Researcher: The target is large ribosomal subunit protein eL30 from Methanosphaerula palustris: MDFNASLRKAIKTGDVLLGQNSTAECIKDGKAQMIVVAANCPSTYRTMLDEQNDVYVHTYEGSSMQLGKACGKPFMVSALAIVNAGESDIISLKRA

The starting binder is an antibody Fv: VH: QVQLQESGPGLVKPSQTLSLTCSFSGFSLSSDEVAVGWIRQPSGKGLEWLAHIEDDDDKYYNPSLKSRLTISKDTSKNQVSLKITSVTAADTAVYFCARVDIDTGSYDSWGQGTLVTVSS VL: DIQMTQSTSSLSASVGDRVTITCRASQSISSSLNWYQQKPGKAVKLLIYWANNLHSGVPSRFSGSGSGTDYTLTISSLQQEDFATYFCQQMFTTVATFGQGTKLEIK

Predicted structure:
Amino acid sequence: MDFNASLRKAIKTGDVLLGQNSTAECIKDGKAQMIVVAANCPSTYRTMLDEQNDVYVHTYEGSSMQLGKACGKPFMVSALAIVNAGESDIISLKRA
Amino acid sequence: QVQLQESGPGLVKPSQTLSLTCSFSGFSLSSDEVAVGWIRQPSGKGLEWLAHIEDDDDKYYNPSLKSRLTISKDTSKNQVSLKITSVTAADTAVYFCARVDIDTGSYDSWGQGTLVTVSS
Amino acid sequence: DIQMTQSTSSLSASVGDRVTITCRASQSISSSLNWYQQKPGKAVKLLIYWANNLHSGVPSRFSGSGSGTDYTLTISSLQQEDFATYFCQQMFTTVATFGQGTKLEIK
Repeated sequence: MDFNASLRKAIKTGDVLLGQNSTAECIKDGKAQMIVVAANCPSTYRTMLDEQNDVYVHTYEGSSMQLGKACGKPFMVSALAIVNAGESDIISLKRA
Repeated sequence: QVQLQESGPGLVKPSQTLSLTCSFSGFSLSSDEVAVGWIRQPSGKGLEWLAHIEDDDDKYYNPSLKSRLTISKDTSKNQVSLKITSVTAADTAVYFCARVDIDTGSYDSWGQGTLVTVSS
Repeated sequence: DIQMTQSTSSLSASVGDRVTITCRASQSISSSLNWYQQKPGKAVKLLIYWANNLHSGVPSRFSGSGSGTDYTLTISSLQQEDFATYFCQQMFTTVATFGQGTKLEIK
């Protein structure tokens, strides 16, 4: 799949929360179907996410700057949570 | 050529709603990689970011002011509007609108600003 | 929110001087730092984006540097038209924040 296109479609048609704090709260609330982290996401945050055995974590092949651009945002994104993929096929990555 | 122009009431009484309009040309908020934001500057003070709105209607607000702010757009008219409810003297400032370049993450084109005074 | 601090509110300098203006973020912002110039009665101008990239049409005497929390704007040979107020601004998070500004005045 074209990951950036699938992500952008999830953002436009679904329910996606951007940022480390929003992602952590989403996990705590049990609402996240999938998590995406940038390659340069801080190691302490990554360790916390790796301890989550109920939610798939996908590592984006790019920096937080590149992930922010992939989201169509002028700010950096280190982590995001997909609550609802909408019309996107991005959730299919969970079967790999 | 990118141009932005703010318009507003000039004078607003306390407790009323301040309405501002940004009219722009040289770009579109329909499918470009741009956004439009609002920044204000009280006299003799620094710049305070208020909000921005994106082509997909995503909106971001300064959290200290969020309950009083509403940003909206009319893409067919190339306009972005900002409303600030329940104004006080602290809202007296020059108000700027500016284009955000999504790719560089910067406010790369600004209007000249419009002064709004909140006074009885 | 990320606080942006410009520790110097005002600088005096002469035409021809090398001037350095500093900006500190309350946390690392990974070079997501912009510089702006403001003159009275004029639209604000973008000078530098991503810490060290010169915006189109900005004279080459302007340069930016820094990383992490500490950033600088340098004017290599000050010109009469450079007397203005300079703001840094971070775009690392969803909440944009500006430094307080540094006013550059004629000595």

What does the site look like?

Modeller: The target's helices contribute Arg8, Ile11, Lys12, Met65, Lys69 and Cys71, a strand adds Leu18, and a loop runs through Gly72, Lys73, Pro74, Phe75 and Met76. Positive charges therefore lie beside nonpolar surface. All structures and binding effects here are model predictions, not experimental findings. Numbering is sequential along each chain and follows no antibody scheme. Each design is compared with the baseline, meaning the best so far.

Researcher: Is heavy Y60F + D103Y a downgrade from the start?

Modeller: Yes, a predicted downgrade. It removes a hydroxyl in CDR-H2 and trades an acid for a ring in CDR-H3. Neither this design nor the start is placed reliably on the target, so contacts cannot explain the result.

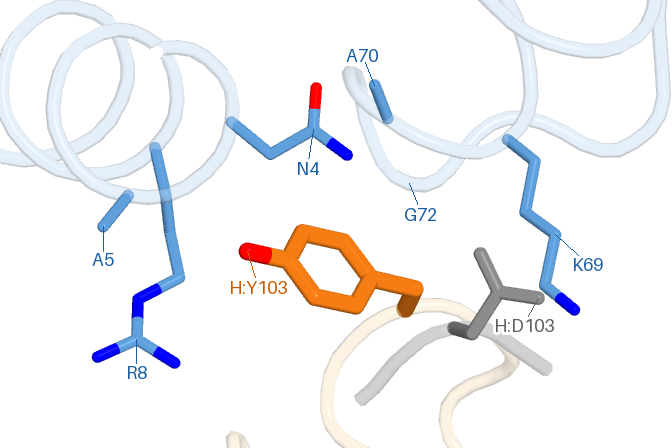
Heavy D103Y near target Arg8, Lys69 and Gly72, with the old binder laid onto the new pose, the old side chain gray, the new one orange and target residues blue. Each close-up shows one of several predicted models, with close polar atoms joined by dashes; only those that persist from model to model count as bonds in the text.

Researcher: Does heavy D103W reduce binding?

Modeller: Yes, it reduces predicted binding. A bulky indole replaces the same CDR-H3 acid, and the placement stays uncertain. Losing a negative charge against a basic site might hurt both designs, but that is only an inference.

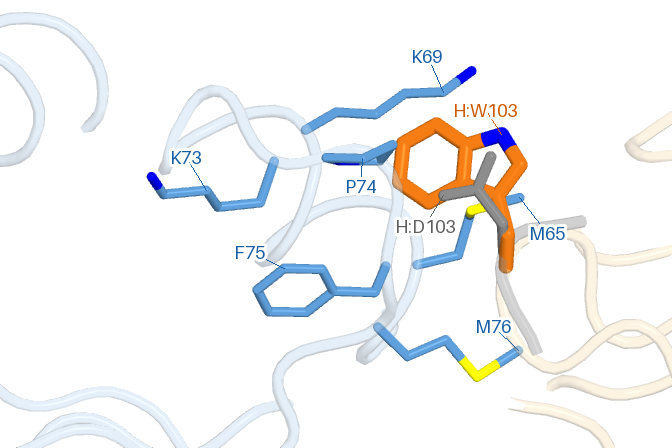
Heavy D103W near target Met65, Lys69 and Pro74, with the old binder laid onto the new pose.

Researcher: Which way does binding move with light S30D + M91F?

Modeller: Downward, in the prediction. CDR-L1 gains an acid, and CDR-L3 swaps a flexible side chain for a rigid ring. There is no dependable pose to interpret, and this design cannot separate their effects.

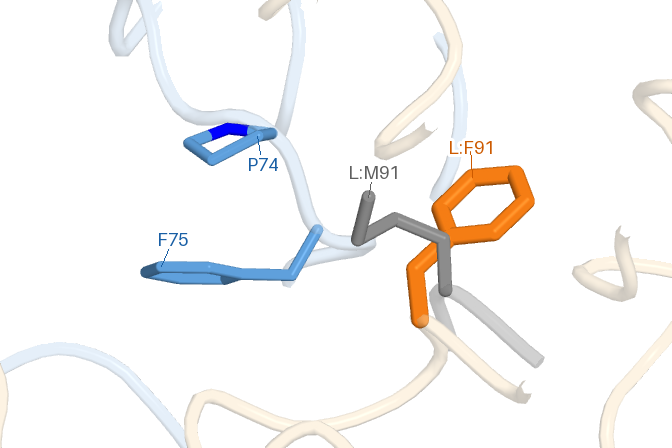
Light M91F with target Pro74 and Phe75.

Researcher: Is binding preserved, improved or reduced with light M91V?

Modeller: Predicted binding is reduced. Valine keeps this position nonpolar but is shorter and branched. The pose remains too uncertain to supply a reason, and the start is still the baseline.

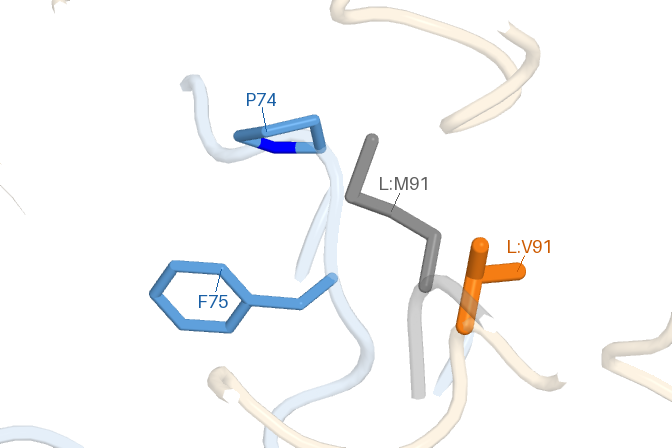
Light M91V with target Pro74 and Phe75.

Researcher: Would heavy E54W hold the target more firmly?

Modeller: Yes, far more firmly, as modelled. The binder now takes a well-defined position, with heavy Trp54 in CDR-H2 resting against target Lys73 and Pro74. A broad ring probably covers the proline and the lysine's hydrocarbon stem as glutamate cannot. This becomes the baseline.

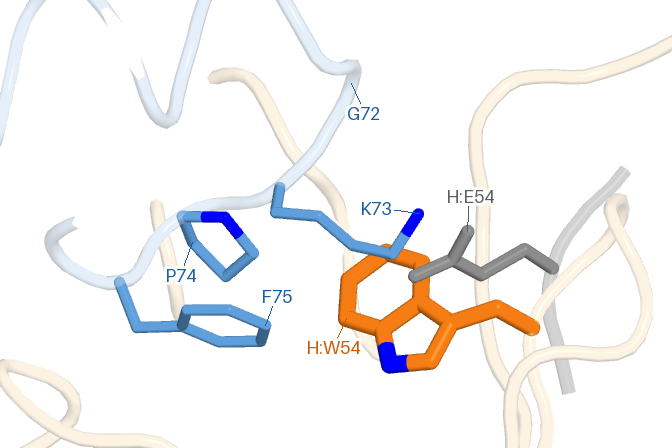
Heavy E54W with target Gly72, Lys73, Pro74 and Phe75.

Researcher: Should heavy E33T + W54R count as a downgrade?

Modeller: Yes, a large predicted downgrade. In the baseline, heavy Glu33 in CDR-H1 forms a salt bridge with target Arg8, while heavy Trp54 covers target Lys73 and Pro74. With both replaced, the pose becomes uncertain again. Arginine may be unwelcome beside a lysine, but neither change can be blamed individually.

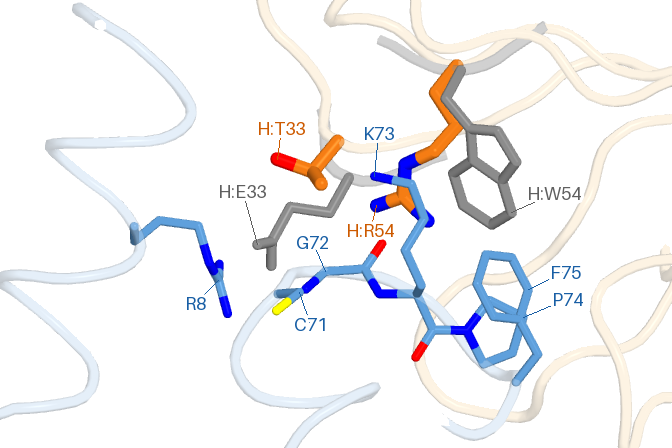
Heavy E33T + W54R near target Arg8, Lys73 and Pro74, with the variant laid onto the earlier design's pose.

Researcher: Does light T94L weaken binding?

Modeller: No, predicted binding holds. Threonine and leucine at this CDR-L3 position both lie against target Phe75, so extra hydrocarbon seems to add little. The baseline keeps threonine.

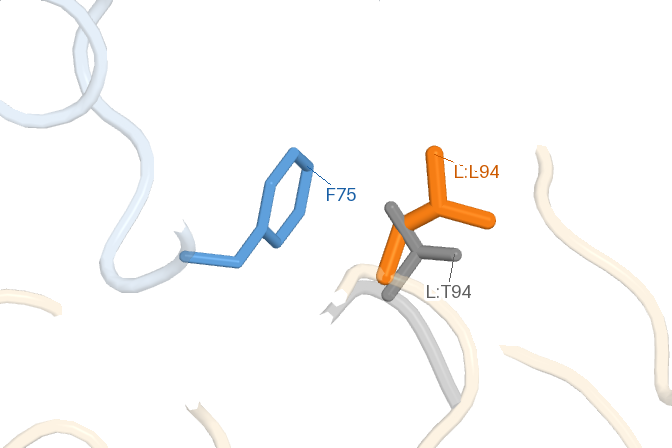
Light T94L with target Phe75.

Researcher: In which direction does heavy W54Y take binding?

Modeller: Upward: predicted binding improves. Tyrosine keeps tryptophan's contacts with target Lys73 and Pro74 and also reaches target Phe75. The smaller aromatic side chain apparently fits this loop better. Heavy Tyr54 is carried forward.

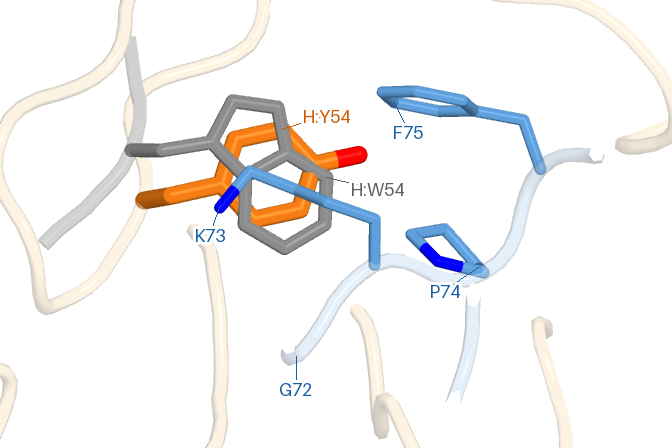
Heavy W54Y with target Gly72, Lys73, Pro74 and Phe75.

Researcher: Does heavy D56Y + I102R preserve, improve or reduce binding?

Modeller: It sharply reduces predicted binding. Heavy Asp56 in CDR-H2 pairs with the charge of target Lys73, and heavy Ile102 in CDR-H3 sits against target Gly72 and Lys73. The variant has no reliable placement. Removing an acid and adding a base around one lysine is plausibly unfavorable, though each change's share is unknown.

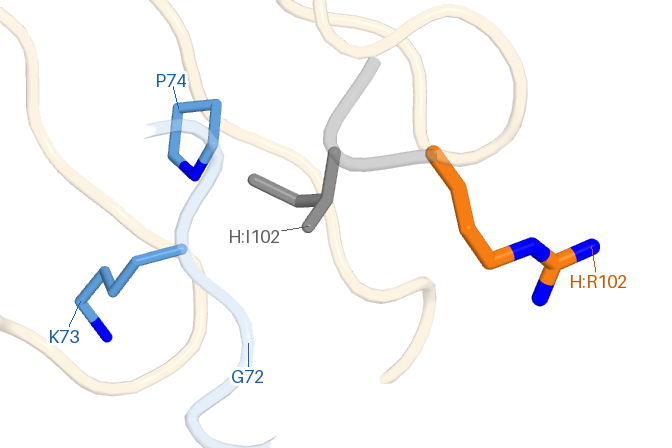
Heavy I102R near target Gly72, Lys73 and Pro74, with the variant laid onto the earlier design's pose.

Researcher: Is light M91F alone a step down from the baseline?

Modeller: Yes, a predicted step down. Phenylalanine meets target Pro74 as methionine does, but heavy Tyr54 loses contact with target Phe75. The rigid ring may disturb neighboring packing that flexible methionine accommodates, and it is not kept.

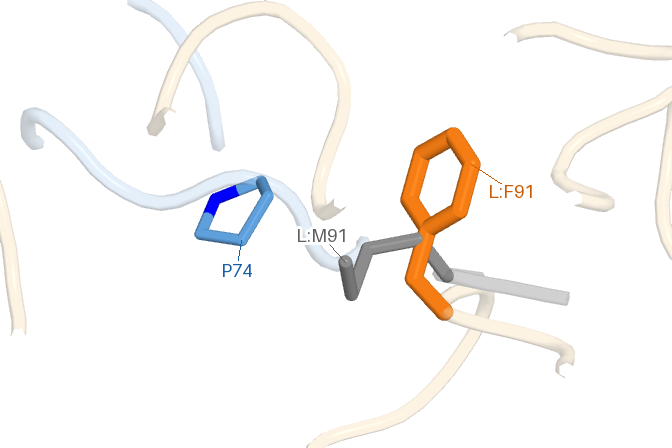
Light M91F with target Pro74.

Researcher: Does heavy G105Q reduce binding?

Modeller: Yes, greatly, according to the prediction. This CDR-H3 glycine only grazes target Pro74, whereas glutamine presses against it and hydrogen-bonds to its backbone. Heavy Asp55 gains a salt bridge to target Lys12, and heavy Asp56 gains one to target Arg8 plus contact with target Ile11. Heavy Tyr54, however, loses target Phe75. These contacts do not explain so large a drop; glycine's small size or backbone freedom may matter.

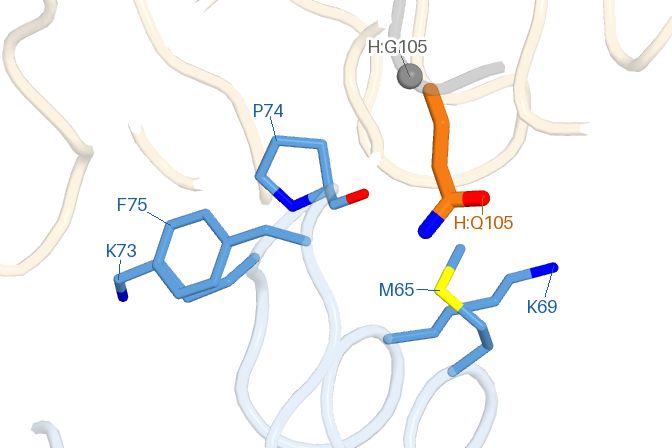
Heavy G105Q with target Met65, Lys69, Lys73, Pro74 and Phe75.

Researcher: Which way, if any, does light F92S shift binding?

Modeller: No shift is predicted. Serine gives up this CDR-L3 phenylalanine's packing against target Met65 and Met76 but retains the backbone-to-backbone hydrogen bond with target Met76. That bond needs no particular side chain, which may explain the tolerance. The baseline keeps phenylalanine.

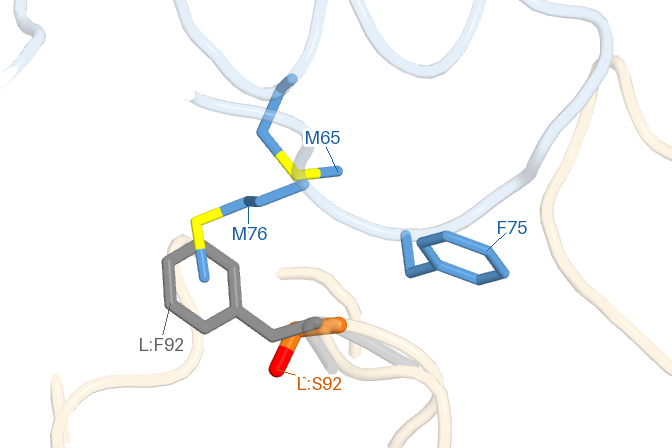
Light F92S with target Met65, Phe75 and Met76.

Researcher: After heavy Y54V, is binding preserved, improved or reduced?

Modeller: Greatly reduced, as computed. Tyrosine spans target Lys73, Pro74 and Phe75, while valine only brushes target Gly72 and Lys73. Light Phe92 also loses target Met65. Heavy Val100 and Ile102 pick up target Pro74, and light Ser30 meets target Met76, but these contacts apparently cannot replace the ring. Tyrosine stays.

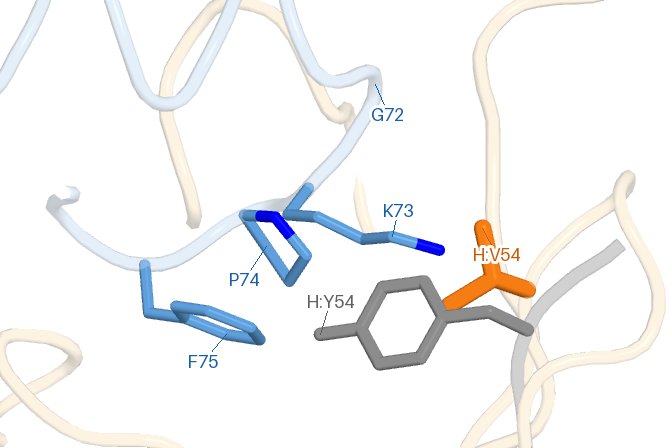
Heavy Y54V with target Gly72, Lys73, Pro74 and Phe75.

Researcher: Would light M91N + T93D give a firmer hold?

Modeller: No, a far weaker one is expected. Light Met91 rests on target Pro74, whereas asparagine only skims target Pro74, Phe75 and Met76. Light position 93 has marginal contact with target Phe75 either way. Heavy Ile102 trades target Gly72 for Pro74, heavy Glu33 loses its bridge to target Arg8, and light Phe92 loses target Met65. Added polarity probably suits this nonpolar patch poorly, though neither change is isolated.

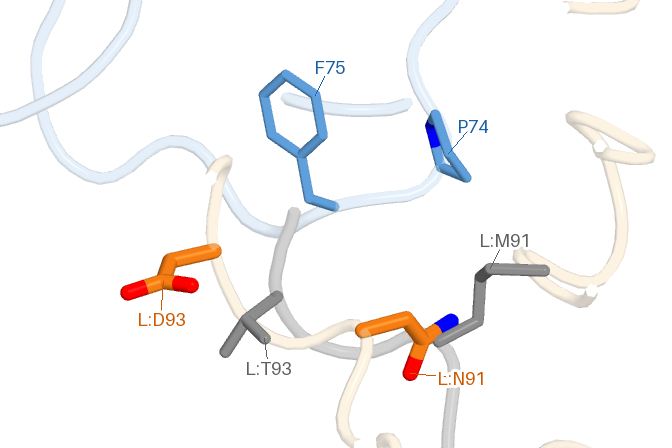
Light M91N + T93D with target Pro74 and Phe75.

Researcher: Should heavy D55A be considered a downgrade?

Modeller: No, essentially a lateral move in the prediction. This CDR-H2 aspartate forms a salt bridge with target Arg8, and alanine makes no lasting contact. Heavy Glu33 also loses its bridge to that arginine, but heavy Asp32 forms one, suggesting that nearby acids can substitute for each other. The baseline is unchanged.

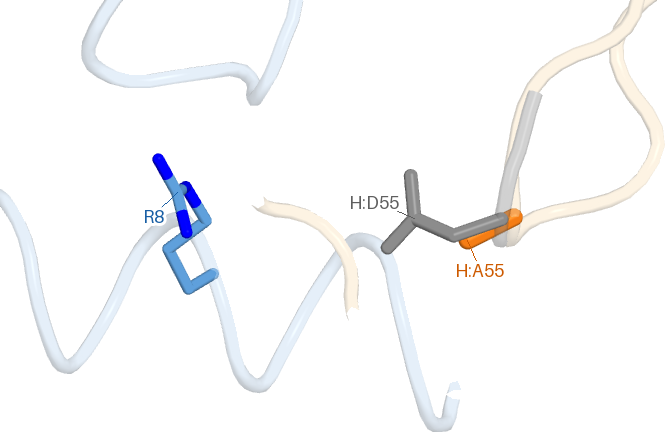
Heavy D55A with target Arg8.

Researcher: Does heavy E33Q lower binding?

Modeller: No, modelled binding holds. Neutral glutamine loses the salt bridge but still leans on target Arg8. Heavy Asp55 gains a bridge to target Lys12, heavy Asp56 meets target Ile11, and heavy Asp103 meets target Lys69, while heavy Tyr54 loses target Phe75. Gains and losses may cancel, and glutamate stays.

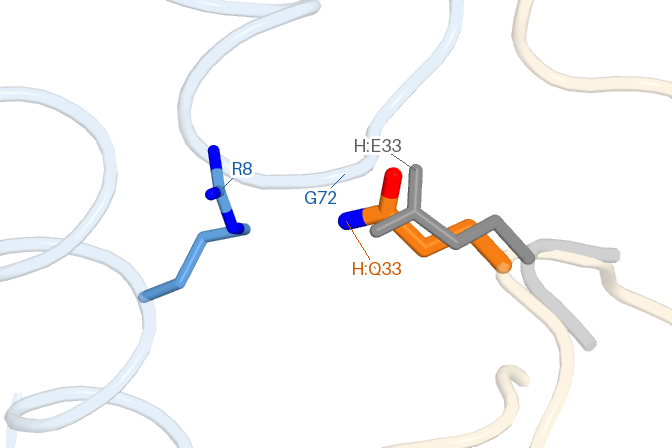
Heavy E33Q with target Arg8 and Gly72.

Researcher: Which direction does binding take with heavy D55W + light T94E?

Modeller: Upward: predicted binding improves, and both changes are kept. In place of aspartate's bridge to target Arg8, heavy Trp55 lies against target Arg8, Lys12 and Gly72 and hydrogen-bonds to that glycine's backbone. Light Glu94 contacts target Phe75, as threonine does. Heavy Asp56 gains target Ile11, and heavy Ile102 gains target Pro74. An indole plausibly suits long basic side chains beside exposed backbone, but the credit belongs to the pair.

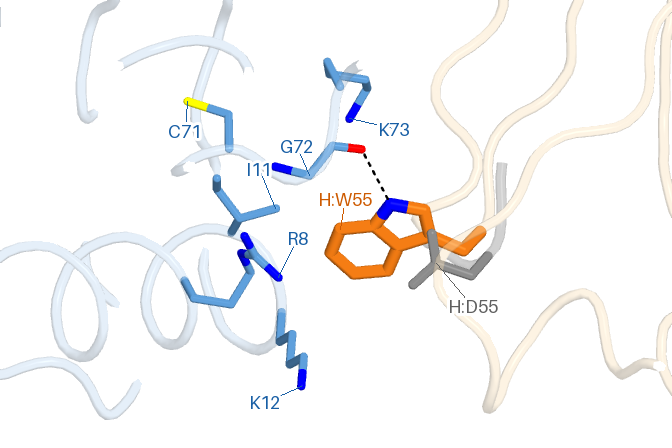
Heavy D55W with target Arg8, Ile11, Lys12 and Gly72.

Researcher: Which design is best overall?

Modeller: The one carrying heavy E54Y + heavy D55W + light T94E relative to the start: VH: QVQLQESGPGLVKPSQTLSLTCSFSGFSLSSDEVAVGWIRQPSGKGLEWLAHIYWDDDKYYNPSLKSRLTISKDTSKNQVSLKITSVTAADTAVYFCARVDIDTGSYDSWGQGTLVTVSS VL: DIQMTQSTSSLSASVGDRVTITCRASQSISSSLNWYQQKPGKAVKLLIYWANNLHSGVPSRFSGSGSGTDYTLTISSLQQEDFATYFCQQMFTEVATFGQGTKLEIK

Its predicted binding is far better than the start's, and its interface is modelled with confidence.

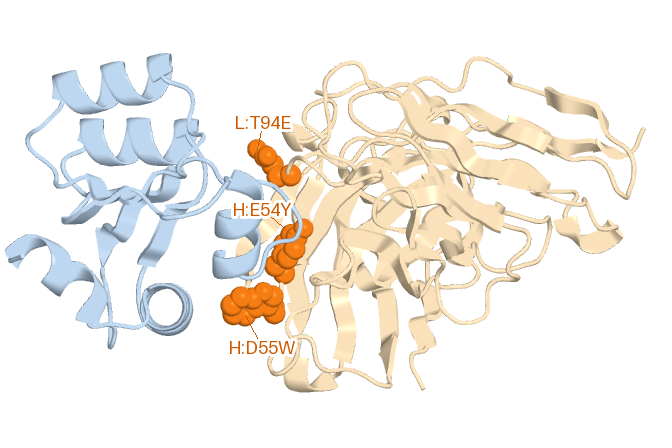
The whole final complex, with the target pale blue, the binder pale orange and the side chains that differ from the start as orange spheres.

Researcher: What does this target want from a binder?

Modeller: The predictions favor close packing around the target loop from Gly72 to Met76. The clearest preference is an aromatic ring at heavy 54, with tyrosine ahead of tryptophan. Flexible, nonpolar light Met91 joins heavy Ile102 at target Pro74, while heavy Tyr60 and light Glu94 meet target Phe75. The backbone of light 92 bonds to target Met76.

Around the basic residues, they favor a mix of acids and aromatic surface. Heavy Asp56 and Asp58 pair with target Lys73, heavy Glu33 pairs with target Arg8, and heavy Trp55, favored together with light Glu94, covers target Arg8, Lys12 and Gly72. Heavy 33 and 55 and light 92 and 94 tolerate some substitution.

The predictions argue against valine or glutamate at heavy 54, glutamine in place of heavy Gly105, and phenylalanine at light 91. Valine at light 91 and tryptophan at heavy 103 also fare worse, though only uncertain poses are available for them. Paired changes that put arginine near target Lys73, or add polarity at light 91 and 93, are strongly disfavored, and extra contacts alone do not ensure better predicted binding.